Student: How does an antibody grip a surface where exposed valines lie among charged side chains and open backbone? The target is a HicA family toxin from a bacterial type II toxin-antitoxin system.

Target sequence: MTRKVRDVVRALEQRGWVCVRQNGTSHRQFRKPGNPFVVTIHGKPSDDLARGTLSDIIRKSGITLFE

Starting Fv, heavy chain (HC) and light chain (LC), each numbered sequentially: VH: QVQLQESGPGLVKPSETLSLTCTVSGGSVSSSNYFLGWIRQPPGKGLEWIGSIYYSGTTAYNPSLKSRVTISVDTSKNQFSLKMNSMTAADTAVYYCARFEIFVDGYDPDRFYLAAEYWGQGTLVTVSS VL: QSALTQPPSVSGAPGQRVAISCTGSSANTGAINYVHWYQQLPRTAPKLLIYGNSNRPSGVPDRFSGSQSGTSASLVITGLQPEDEADYFCQSFESSTFLSVFGTGTKVTVL

Backbone model:
Amino acid sequence: MTRKVRDVVRALEQRGWVCVRQNGTSHRQFRKPGNPFVVTIHGKPSDDLARGTLSDIIRKSGITLFE
Amino acid sequence: QVQLQESGPGLVKPSETLSLTCTVSGGSVSSSNYFLGWIRQPPGKGLEWIGSIYYSGTTAYNPSLKSRVTISVDTSKNQFSLKMNSMTAADTAVYYCARFEIFVDGYDPDRFYLAAEYWGQGTLVTVSS
Amino acid sequence: QSALTQPPSVSGAPGQRVAISCTGSSANTGAINYVHWYQQLPRTAPKLLIYGNSNRPSGVPDRFSGSQSGTSASLVITGLQPEDEADYFCQSFESSTFLSVFGTGTKVTVL
């Protein structure tokens, strides 16, 4: 199952993640106070994220509703 | 040009709640590109960071003040605010609102930092019976 | 949260060099990694002078420079001018917690 970039970003932000780095159209990096991981998201808001990328985000963020 | 302006009462009674508002012009309070925050300065003394808020609602607060402080954003008025409970004479200070820019370390992708590039003019709040 | 330590004052004659230290305390878990500096002219709001240890925002003269090593950071003013008479504050930022802390402040006097 795939999710849109904008929906994943919204879910991250709703759970306290902050976009701290954006390199043009390359990728965005998200950090959360107290969490050691960096979550990286590629693409435009309307793009789909692949299942492998979603699994990595779930693992780092603990957000399971993407499944 | 981004401009920030504090507004609120200049006098607060002990034990009451301070409520300040910062009005932003030339930029939006609803942006993923920066934090909005508050800094205070007791007369003749140094600067103390109170807290900051991201547009999504994520906050960070000075641990010594965290139990008494709430920062919030009102996107409809392009404003953000500070509430500080249980005011005492020690809370007498000039209160500044500020916009904290997000900067990234070019060599360490796990590192970023916030610095206050835009400041309001400050408003004196006196706590007196 | 403990403030970063700065000398209360430094002074110099016009044209001279002054340096302001900014040191983390043991309560701040040691090293200062990224330090920002602010200039506060009398009766005005602070102004960002240096960010990320050594970067100058547009409009800040190159006689202002910053550096960092270990648990300490430094702001240096060369070619000291009368208009540089102000209070100077350092600030650190902890990326793991998003917490900020300011230094105790240094008054620069131009003799």

Tutor: It has to cover the greasy patches while giving polar groups partners. Here, HC loops and LC CDR3 meet the target's Val18 and Val20, flanked by Glu13, Arg21 and Arg31. All structures and binding effects are calls from a computer model, not measurements. Each mutant is compared with the reference, the best design so far.

Student: Is binding diminished in the mutant with HC p.Asp110Glu and LC p.Phe98Leu?

Tutor: Yes, it is predicted to be diminished, and the model cannot place the antibody reliably. Asp110's backbone bonded to target Arg31, while Phe98 covered target Val18, Arg31 and Pro33. Leucine may cover too little, but the edits aren't separated.

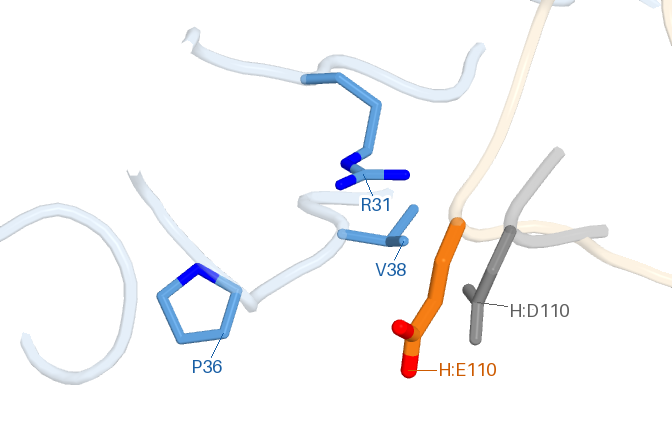
HC p.Asp110Glu overlaid on the reference pose near Arg31, Pro36 and Val38, with the old side chain gray, the new orange and target residues blue. Throughout, dashed lines are the polar contacts of just the one model drawn; only those that persist from model to model count as bonds in the text.

Student: Before I order HC p.Val104Ile with LC p.Ser95Ile and p.Ser96Thr, do they hurt binding?

Tutor: No, they are predicted to be essentially neutral. Ile104 rests on target Arg21 as valine did, Thr96 keeps the backbone bond to target Gly34, and Ile95 leans on target Arg31, which serine only grazed. The extra bulk brings no net benefit.

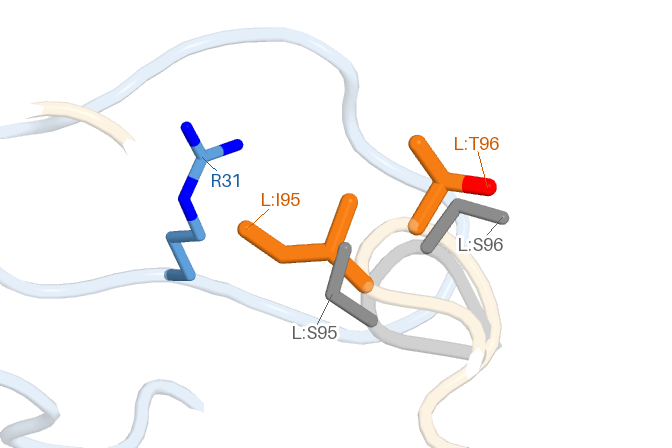
LC p.Ser96Thr and p.Ser95Ile beside target Arg31.

Student: Give a verdict on HC p.Ile102Ala with p.Val104Gly: tighter, looser or the same?

Tutor: About the same, as modelled. Ala102 still meets target Val20, but Gly104 gives up the packing on target Arg21. The antibody shifts, losing HC Asp110's bond to Arg31 and gaining bonds to target Cys19 and Glu13, which may compensate.

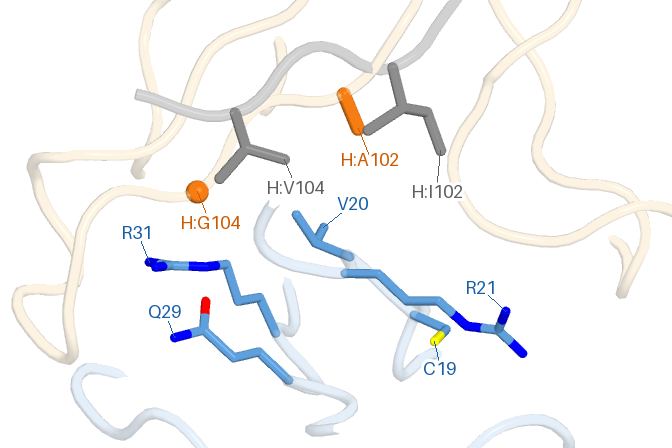
HC p.Val104Gly and p.Ile102Ala near target Val20, Arg21 and Arg31.

Student: Is binding diminished by HC p.Ser56Thr, p.Thr58Val and p.Phe112Tyr?

Tutor: Yes, greatly, the model predicts, with no dependable pose. Ser56 lay against target Glu13, Thr58 against Gly16, Val18 and Pro33, and Phe112 against Val20 and Arg31. Position 58 loses a hydroxyl and 112 gains one; either could matter.

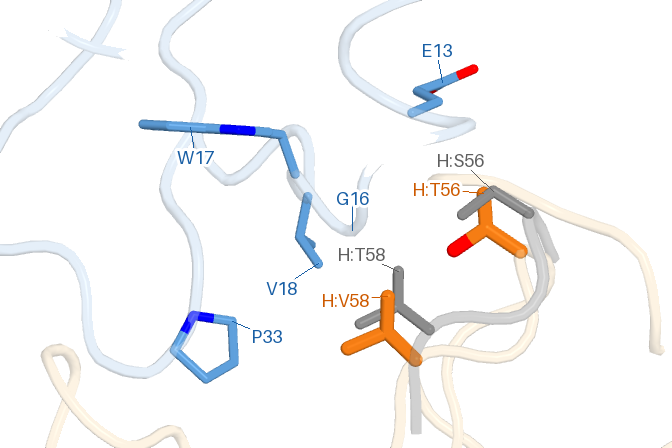
HC p.Thr58Val and p.Ser56Thr near target Glu13, Gly16 and Val18.

Student: Would ordering HC p.Val104Gly, p.Asp105Glu and p.Gly106Pro cost me binding?

Tutor: No, they are predicted to help, and this mutant becomes the reference. Glu105 keeps the backbone bond to target Arg21, Gly104 now only brushes it, and Pro106 loses glycine's faint contact. The contacts don't explain the gain; proline may stiffen HC CDR3.

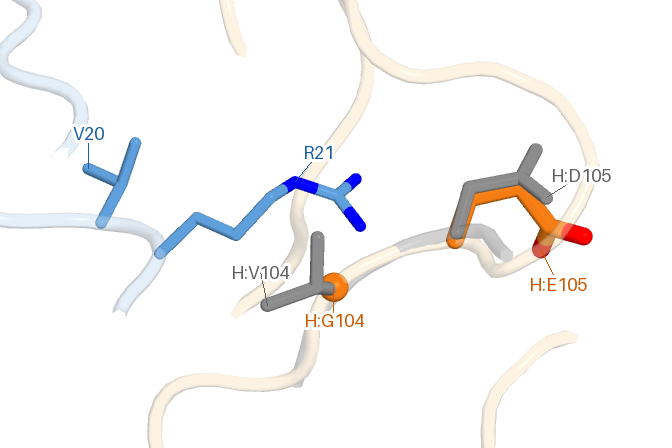
HC p.Val104Gly and p.Asp105Glu beside target Val20 and Arg21.

Student: Tighter, looser or the same with HC p.Ser56Asn, p.Thr58Leu and p.Phe112Leu?

Tutor: Much looser by prediction, without a trustworthy pose. Larger side chains replace those against target Glu13, Gly16 and Val18, and the ring over target Val20 and Arg31 goes. Crowding or lost coverage could be responsible.

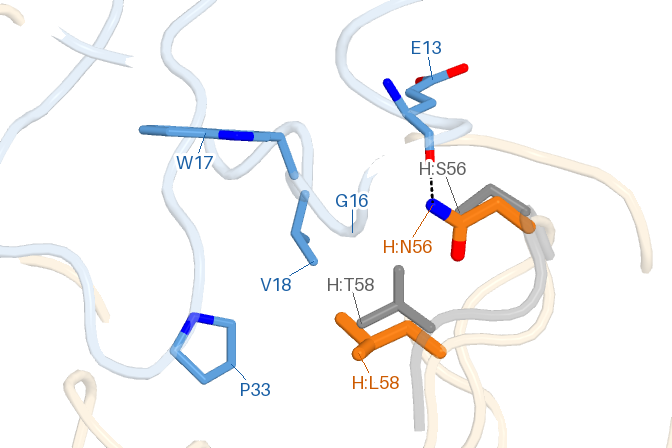
HC p.Thr58Leu and p.Ser56Asn near target Glu13, Gly16 and Val18.

Student: Do HC p.Thr58Gln, p.Ile102Trp and p.Asp108Glu diminish binding?

Tutor: Yes, predicted binding falls steeply, and the pose is uncertain. Thr58 sat on target Gly16 and Val18, Ile102 sat on Val20, and Asp108 skimmed Arg21. All three grow, perhaps beyond the available room. Every replacement of Thr58 has fared badly, though always in company.

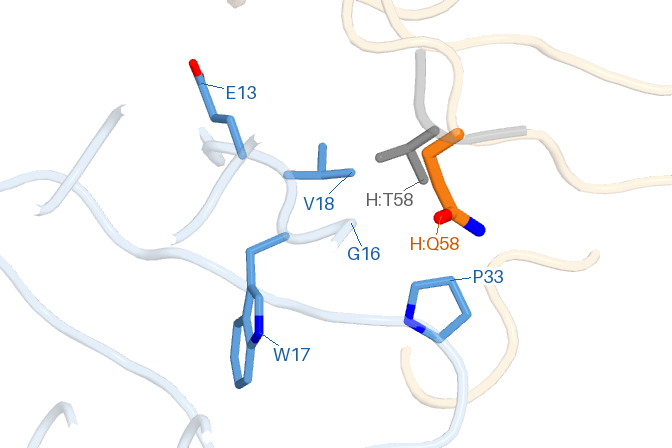
HC p.Thr58Gln near target Gly16, Val18 and Pro33.

Student: Before HC p.Ile102Arg goes on the order sheet, does it hurt?

Tutor: Yes, binding is expected to suffer badly. Arginine still contacts target Val20 and adds a hydrogen bond to Cys19's backbone. HC Asp110 trades its backbone bond to target Arg31 for a salt bridge, and HC Phe112 leaves Arg31. A long cation probably fits poorly on a hydrophobic spot near two target arginines.

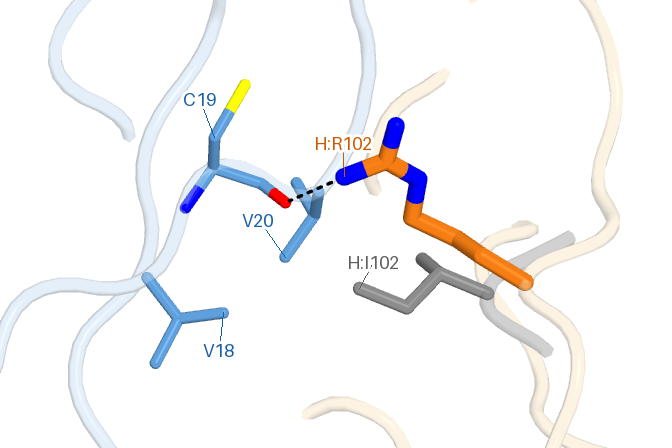
HC p.Ile102Arg beside target Val18, Cys19 and Val20.

Student: Your verdict on HC p.Gly104Asn?

Tutor: Tighter, in the prediction, so we carry it forward. Where glycine hardly reached target Arg21, asparagine packs against it and hydrogen-bonds to the backbone of target Val20. A short amide seems well suited to an exposed strand's backbone.

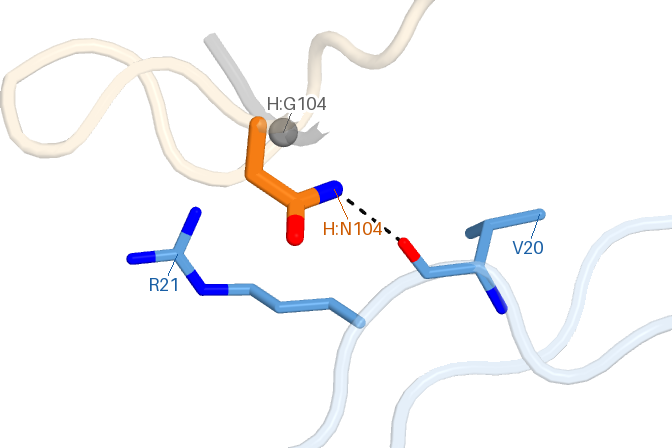
HC p.Gly104Asn beside target Val20 and Arg21.

Student: Is binding diminished with HC p.Tyr54Ser and p.Asp110Glu?

Tutor: No, it is predicted to be enhanced, giving a new reference. Ser54 still touches target Val18 but loses tyrosine's bond to the Cys19 backbone. HC Tyr55 takes over that bond and packs on both residues, perhaps using the freed space. Glu110 keeps the backbone bond to target Arg31. Credit can't be divided, but tolerance of Glu110 casts suspicion on the earlier LC p.Phe98Leu.

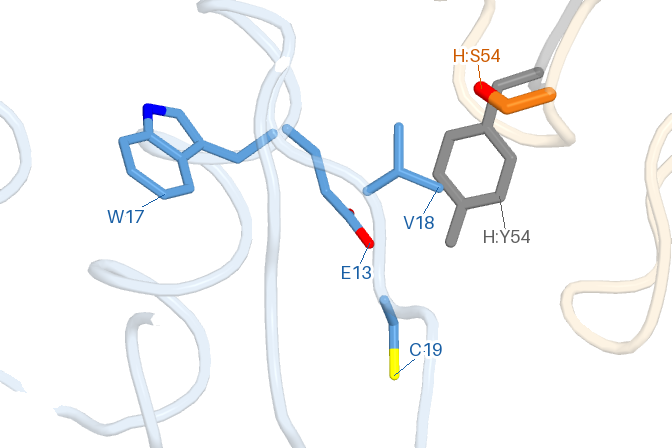
HC p.Tyr54Ser near target Glu13, Val18 and Cys19.

Student: If I order HC p.Glu110Trp, does binding suffer?

Tutor: No, the computed effect is essentially neutral, so Glu110 stays. Tryptophan retains the bond to target Arg31 and adds packing on target Val38. That bond comes from the binder's backbone, which probably explains why such different side chains serve.

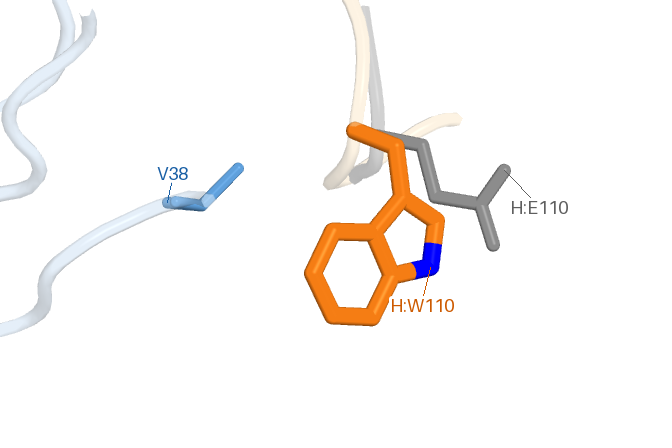
HC p.Glu110Trp beside target Val38.

Student: Tighter, looser or unchanged with HC p.Ser54Tyr and p.Ile102Arg?

Tutor: Far looser, as modelled. Tyr54 touches target Val18, as serine did. Arg102 stays on target Val20 and again bonds to Cys19's backbone, while HC Asn104 loses its bond to Val20. Arginine is the likelier cause, given its showing alone.

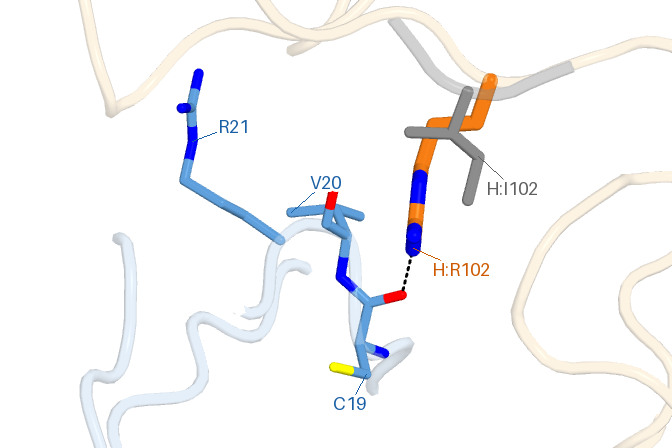
HC p.Ile102Arg near target Cys19, Val20 and Arg21.

Student: Is binding diminished by HC p.Asn104Asp with LC p.Ser95Ala?

Tutor: Yes, predicted binding is diminished. Asp104 gains a salt bridge with target Arg21 but loses the bond to Val20's backbone, while Ala95, like serine, scarcely meets target Arg31. Aspartate lacks the amide's hydrogen-bond donor, and an exposed charge pair may not repay that loss.

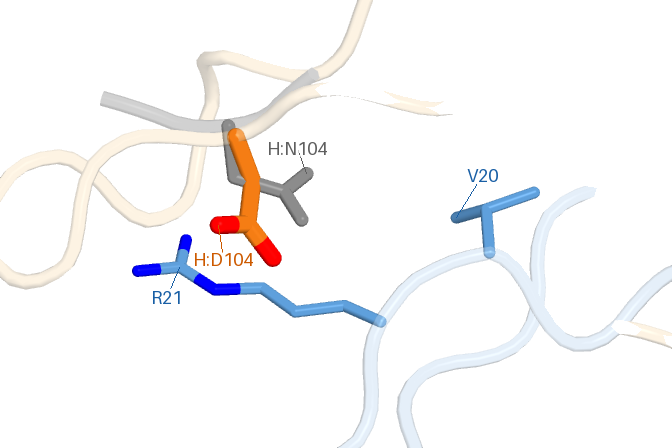
HC p.Asn104Asp beside target Val20 and Arg21.

Student: Before I order HC p.Phe35Trp with p.Tyr55Phe, do they hurt?

Tutor: Yes, severely in the prediction, and no convincing pose emerges. Phe35 packed on target Val18, where tryptophan may be too large. Tyr55 bonded to target Glu13 and the Cys19 backbone, and phenylalanine has no hydroxyl to offer. Either edit could be responsible.

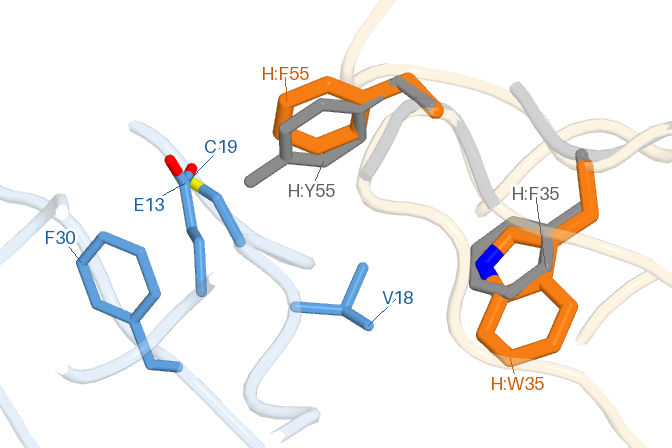
HC p.Tyr55Phe and p.Phe35Trp overlaid on the reference pose near target Glu13, Val18 and Cys19.

Student: What is the verdict on HC p.Ser54Tyr, p.Ser56Thr and p.Ile102Arg?

Tutor: Looser, by prediction. Tyr54 keeps contact with target Val18, Thr56 drifts from Glu13, and Arg102 bonds to Val20's backbone while still packing there. HC Tyr55 loses its hold on target Glu13 and Val18. Again, arginine's new bond doesn't seem to pay for the disturbance nearby.

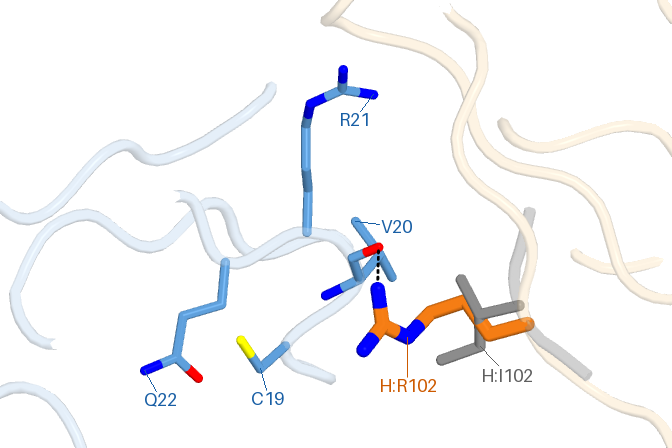
HC p.Ile102Arg near target Cys19, Val20 and Arg21.

Student: Is binding diminished by HC p.Ser56Thr with LC p.Ser96Thr and p.Thr97Ser?

Tutor: No, the model predicts enhancement, and this becomes the reference. Thr56 keeps the contact with target Glu13, and Ser97 remains marginal near target Pro33 and Gly34. Thr96 retains the backbone bond to Gly34, packs against it, and adds a hydrogen bond to target Arg31. That may explain the gain, although Thr96 appeared in a neutral mutant without that added bond.

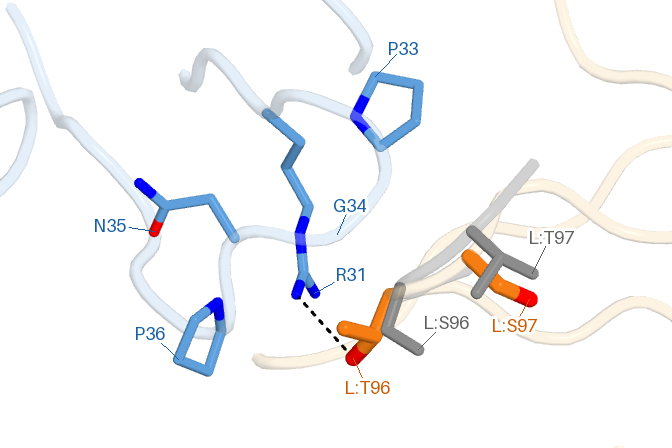
LC p.Ser96Thr and p.Thr97Ser near target Arg31, Pro33 and Gly34.

Student: Would adding HC p.Phe112Tyr to the order hurt binding?

Tutor: Yes, binding is expected to suffer. The ring still covers target Val20 and Arg31, but LC Thr96 loses its bond to Arg31. The added hydroxyl may unsettle the arginine's surroundings.

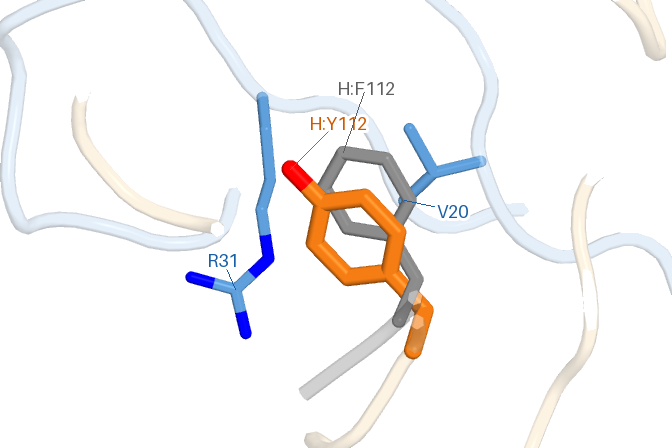
HC p.Phe112Tyr beside target Val20 and Arg31.

Student: Which design comes out best overall?

Tutor: The one with HC p.Tyr54Ser, p.Ser56Thr, p.Val104Asn, p.Asp105Glu, p.Gly106Pro and p.Asp110Glu, plus LC p.Ser96Thr and p.Thr97Ser. It is predicted to bind far better than the start, with a confidently modelled interface.

Final sequences: VH: QVQLQESGPGLVKPSETLSLTCTVSGGSVSSSNYFLGWIRQPPGKGLEWIGSISYTGTTAYNPSLKSRVTISVDTSKNQFSLKMNSMTAADTAVYYCARFEIFNEPYDPERFYLAAEYWGQGTLVTVSS VL: QSALTQPPSVSGAPGQRVAISCTGSSANTGAINYVHWYQQLPRTAPKLLIYGNSNRPSGVPDRFSGSQSGTSASLVITGLQPEDEADYFCQSFESTSFLSVFGTGTKVTVL

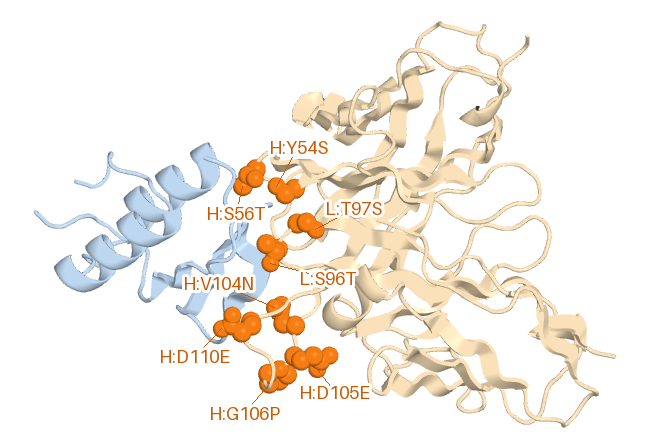
The final complex, with the target pale blue, the binder pale orange and side chains that differ from the start as orange spheres.

Student: So what does this target want from a binder?

Tutor: The predictions favor nonpolar cover for its valines: HC Phe35 and LC Phe98 on Val18, and HC Ile102 and Phe112 on Val20. Around those, they favor neutral hydrogen-bonding side chains: HC Tyr55 for target Glu13 and Cys19, HC Thr58 for the Gly16 backbone, HC Asn104 for the Val20 backbone, and LC Thr96 for Arg31. A small residue at HC 54 seems to give Tyr55 room. HC 105, 108 and 110 hold the target's arginines through their own backbone, and 110 accepts varied side chains.

The predictions argue against arginine at HC 102 and tyrosine at HC 112. Less certainly, since these edits came in groups, they discourage replacing HC Phe35, Tyr55, Thr58 or LC Phe98, or trading HC Asn104's amide for a salt bridge.